Interviewer: The binder, a nanobody, covers a surface of strands, helices and loops on a DUF2170 family protein from Cellvibrionaceae.

The target is: MPTKKAASNQPKSSAHYQREFRKRLREQGLVKKEAWIIPENGKLLSLVEKELRLHIEPPTLGNAGQLVGDAMLSHNPPSWTIEKLYEALLTTDLATSELATFTVLNEDNTLEVTLHELGDLPLLLTIAGQQMLVEAVLWAVTDVNDTAEFDAAILRTHKYFPLSTIGVETFSDGNDYYTVFGALSTNSLLANIVLEIETLGVNVIQAANAYSHFLKDCIKKEGFLIDDIESAL

The starting binder is: QVQLQESGGGLVQAGGSLRLSCAASGTTFFIFRMGWYRQAPGKEREFVATITRAGRTDYADSVKGRFTISRDNAKNTVYLQMNSLKPEDTAVYYCAVALTMLVGLRYWGQGTQVTVSS

What is that surface like?

Designer: It mixes hydrophobic patches with acidic side chains, and all three of the binder's CDR loops reach it. The structures and binding effects here all come from computation, not from experiment. Numbering runs sequentially along each chain, without an antibody scheme, and each mutant is compared with its parent, the best design so far.

Interviewer: How would binding shift if the binder took on R56->T?

Designer: It is predicted to weaken, so the parent stays. In CDR2, R56 forms a salt bridge with the target's D120. Threonine is short and uncharged, and the mutant has no reliable placement on the target, plausibly because that bridge is gone.

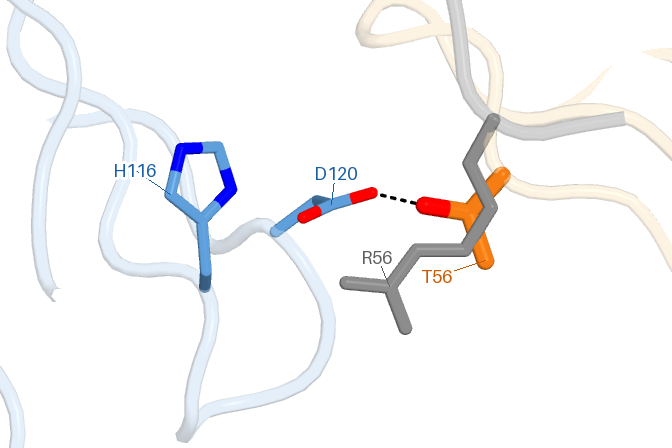
R56->T near target H116 and D120, with the old side chain gray, the new one orange and target residues blue. These views use one predicted model apiece and draw its polar contacts as dashes; the discussion ignores those that don't recur across predictions.

Interviewer: After R33->M and R56->F, does the binder attach better?

Designer: No, it is predicted to attach far less well, and both are dropped. In the parent, R33 of CDR1 pairs with target D228, and R56 with target D120. Hydrophobic replacements cannot make either salt bridge, a likely cost, though the mutant's position is too uncertain to read new contacts.

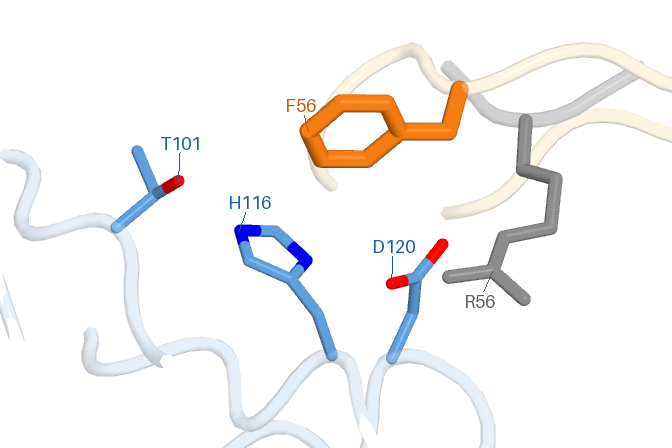
R56->F with target T101, H116 and D120.

Interviewer: Judge the mutant with V103->A and L105->V: does binding drop?

Designer: No, predicted binding climbs, and this becomes the parent. Both changes are in CDR3. V103 rests against target W139 and I219, which alanine only grazes. But where the binder's L105 has no lasting contact, valine meets target E222 and F224 and makes a backbone-to-backbone hydrogen bond with E222. Binder T52 also gains a hydrogen bond to target D120. The gains may outweigh the lost packing, but neither change is tested alone.

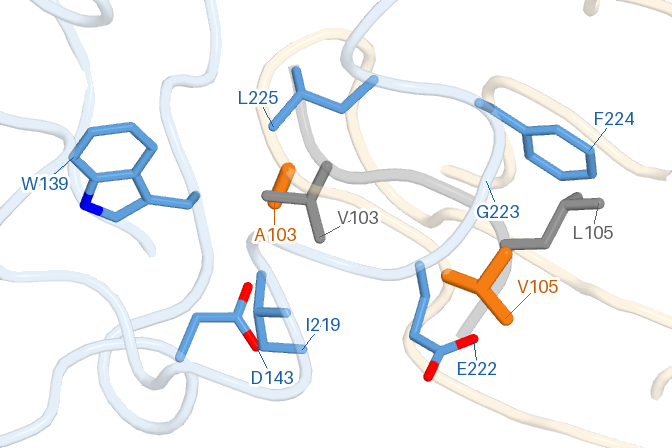
V103->A and L105->V with target W139, I219, E222 and F224.

Interviewer: Tell me whether F30->M with G35->D affects binding.

Designer: It seems to: modelled binding weakens sharply, so neither is kept. In CDR1, the parent's F30 lies against target L124, V137 and F171, while its G35 makes no steady contact. The mutant cannot be placed with confidence. Losing the ring could matter, or aspartate could disturb the nanobody's own packing.

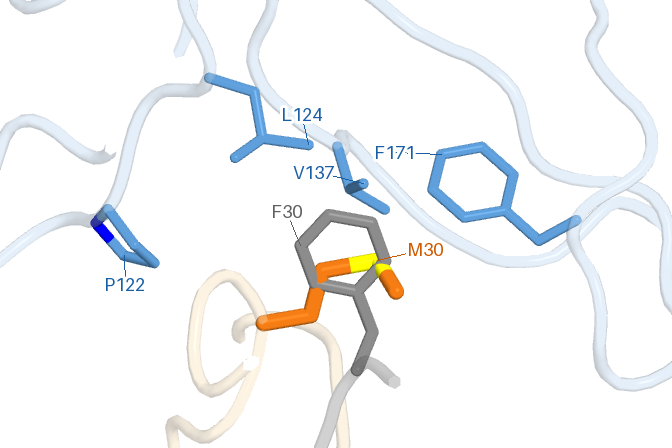
F30->M with target P122, L124, V137 and F171.

Interviewer: How would binding shift with G104->Y?

Designer: It is expected to weaken greatly, so glycine stays. The backbone of G104, in CDR3, hydrogen-bonds to the backbone of target I219. With tyrosine, no dependable binding arrangement emerges. That close approach probably needs glycine's small size or its freedom to bend.

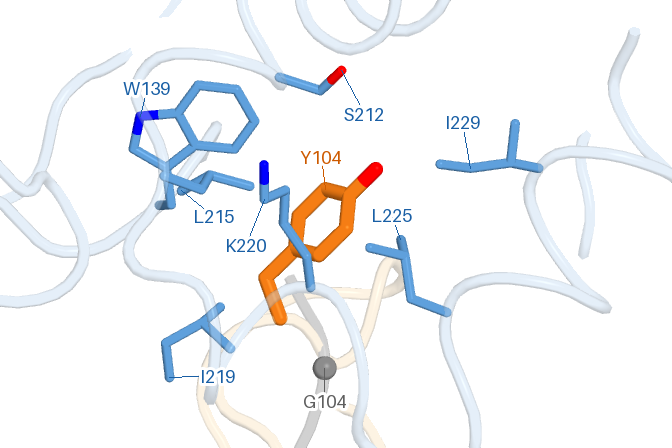
G104->Y laid onto the parent's pose, with target W139, L215, I219 and K220.

Interviewer: Can you say whether the binder attaches better after T52->V?

Designer: Yes, it attaches better in the prediction, and the change carries forward. In CDR2, threonine hydrogen-bonds to target D120, which the similarly sized but nonpolar valine only brushes. Nearby, binder R56 moves its hydrogen bond from the backbone of target H116 to that of G119. That may help, but some packing is lost too, and the contacts don't clearly explain the gain.

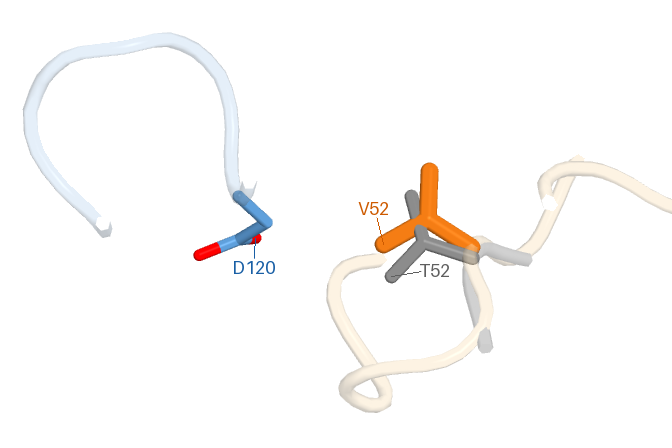
T52->V beside target D120.

Interviewer: Judge F30->L together with G104->E: does binding drop?

Designer: Yes, computed binding drops steeply, and the parent stands. Its F30 contacts target V137, F171 and Y177, and its G104 bonds to the backbone of target I219. The mutant has no trustworthy placement. Given the tyrosine result, I suspect the loss of glycine, though leucine may contribute.

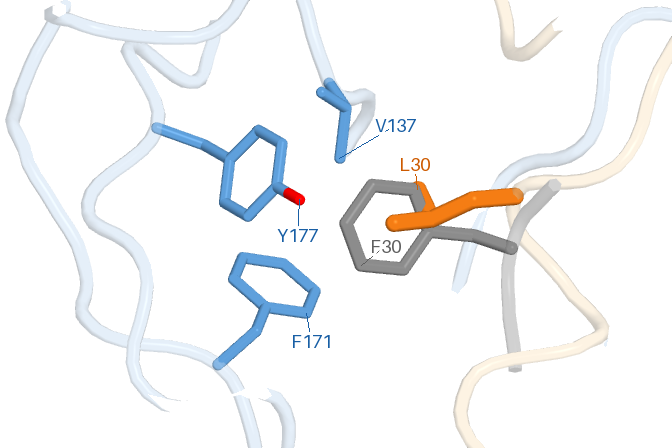
F30->L with target V137, F171 and Y177.

Interviewer: Tell me whether L102->F affects binding.

Designer: It seems to: predicted binding improves, giving a new parent. In CDR3, leucine sits among target L138, W139, A208 and I229. Phenylalanine keeps those neighbours and also reaches L121, V204 and I205. The larger ring appears to fill this hydrophobic pocket more fully, although binder M101 and V105 lose some packing.

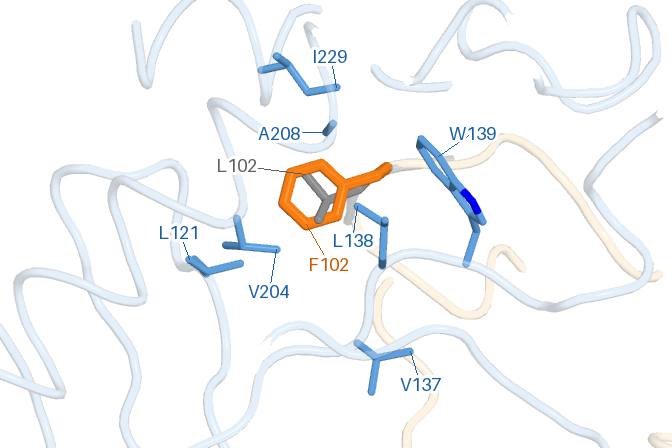
L102->F among target L121, L138, W139, V204, A208 and I229.

Interviewer: What would R56->N do to binding?

Designer: It is predicted to weaken it, so arginine stays. R56 now bridges both D120 and D228 on the target and hydrogen-bonds to the backbone of G119. Asparagine scarcely reaches D120, which suggests that polarity cannot substitute for arginine's length and charge.

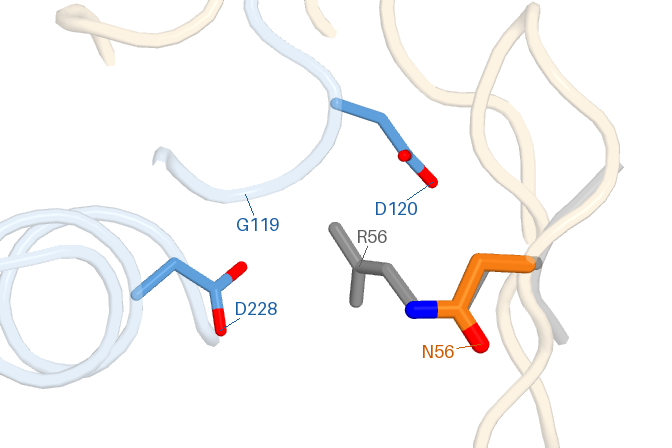
R56->N with target G119, D120 and D228.

Interviewer: After F29->I, F30->M and A103->V, does the binder attach better?

Designer: Yes, modelled attachment is better, and all three are kept. In CDR1, F29 touches target E107, L124 and F171, whereas isoleucine touches V137, F171 and Y177. M30 keeps the ring's contacts with target P122 and L124 and adds E112. In CDR3, the restored valine turns alanine's glancing contacts into packing against target W139, L215 and I219. Binder T27 also gains hydrogen bonds to target D173 and Y177. No single change can claim the credit, but methionine is evidently tolerated here, casting suspicion on G35->D in the earlier pair.

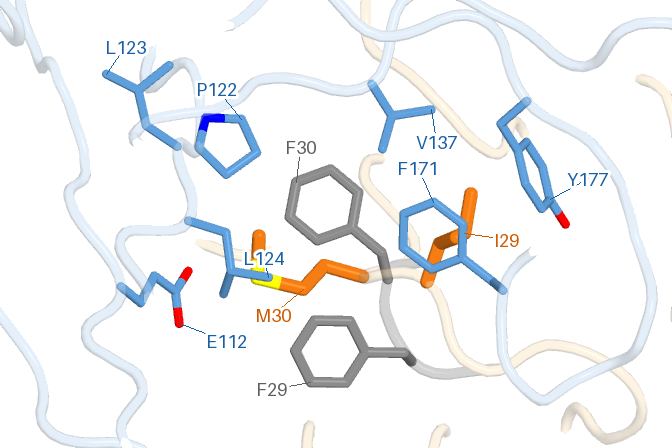
F29->I and F30->M with target E112, P122, L124, V137, F171 and Y177.

Interviewer: Judge the mutant with T28->G and A54->D: does binding drop?

Designer: Yes, predicted binding falls a long way, and both are discarded. In CDR1, T28 hydrogen-bonds to target S172 and D173, while A54 in CDR2 rests on target D120. Neither replacement holds a steady contact, and the binder sits differently. Glycine removes a bonding hydroxyl and aspartate may repel D120, so either could be responsible.

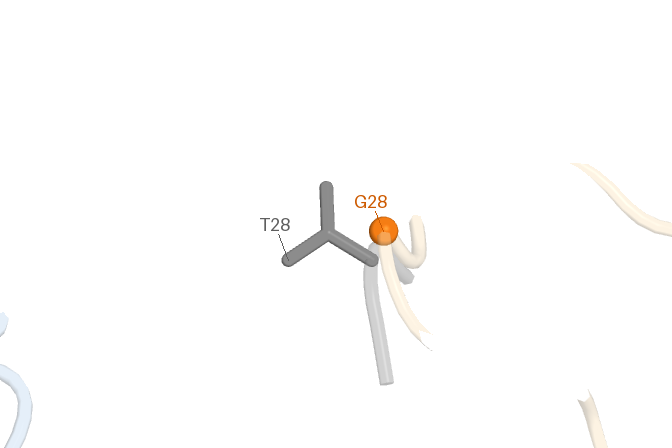
T28->G, with the parent laid onto the mutant's pose and no target residue close enough to draw.

Interviewer: Does L99->K affect how the binder binds?

Designer: It seems to: computed binding is much weaker, so leucine stays. In CDR3, L99 only skims target Y177. Lysine packs against it, hydrogen-bonds to it and forms a salt bridge with target D173. However, binder T27 loses its hydrogen bonds to both, and T28 loses its backbone bond to D173. Lysine apparently takes partners that serve CDR1 better.

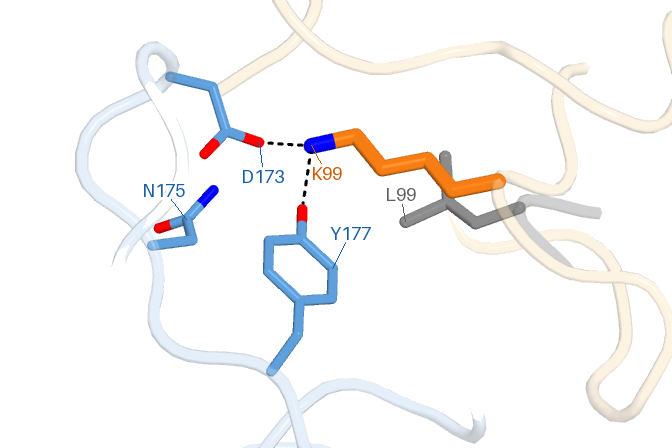
L99->K with target D173, N175 and Y177.

Interviewer: How would binding shift if the binder took on R56->P?

Designer: It is expected to weaken, and the parent is retained. Proline makes only faint contact with target D120, giving up arginine's salt bridges to D120 and D228 and its hydrogen bond to G119. As with threonine and asparagine, lost charge and reach are the simplest explanation.

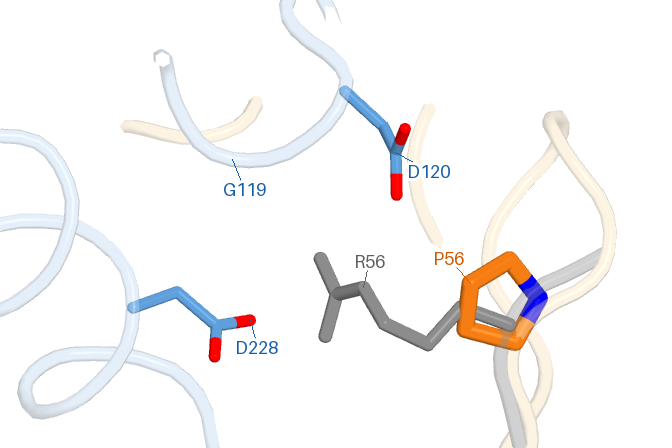
R56->P with target G119, D120 and D228.

Interviewer: Say whether the binder attaches better after M30->R, A98->G and V103->S.

Designer: No, it is predicted to attach less well, so none is kept. Arginine leaves methionine's patch of target E112, P122 and L124 for target L105 and a salt bridge with D108. In CDR3, glycine loses alanine's contact with target F224, and serine only grazes target W139 and I219, where valine packs. Binder G104 also loses its backbone bond to I219. The new bridge seemingly cannot repay these losses, though the blame cannot be apportioned.

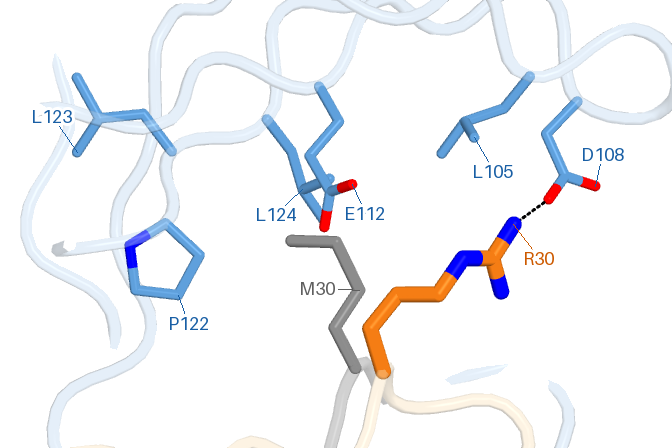
M30->R with target L105, D108, E112, P122 and L124.

Interviewer: Which design comes out best overall?

Designer: The one carrying F29->I, F30->M, T52->V, L102->F and L105->V, with position 103 back at valine. It is predicted to bind far better than the start, with a confidently modelled interface.

Its sequence is: QVQLQESGGGLVQAGGSLRLSCAASGTTIMIFRMGWYRQAPGKEREFVATIVRAGRTDYADSVKGRFTISRDNAKNTVYLQMNSLKPEDTAVYYCAVALTMFVGVRYWGQGTQVTVSS

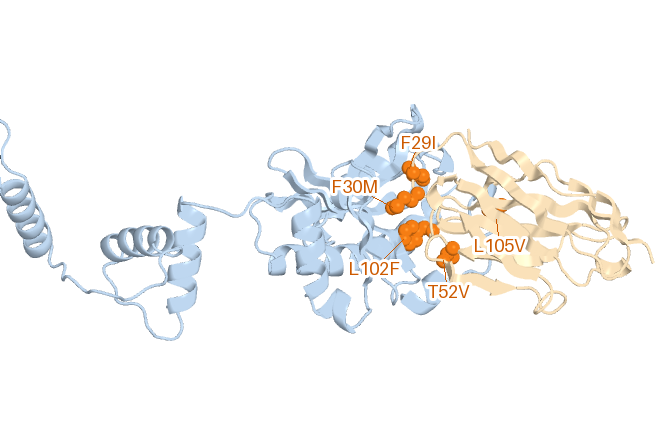
The whole final complex, with the target pale blue, the binder pale orange and side chains that differ from the start as orange spheres.

Interviewer: What does this target want from a binder?

Designer: The predictions favor a largely hydrophobic CDR3, with an aromatic ring at 102 for the pocket lined by target L138, W139 and V204. They favor glycine at 104, bonded to the backbone of target I219. Valines at 103 and 105 fit alongside, although their evidence comes from combined changes.

In CDR2, they favor valine over threonine at 52, and a long, positive arginine at 56 facing target D120 and D228. In CDR1, the best model has hydrophobic residues at 29 and 30 on the target's strands, threonines at 27 and 28 bonding around target D173, and R33 paired with target D228.

They argue against neutralizing position 56, enlarging 104, or adding a salt bridge that displaces existing hydrogen bonds, as lysine at 99 appears to do. Acidic residues at 35 and 54 are also suspect, though neither is tested alone.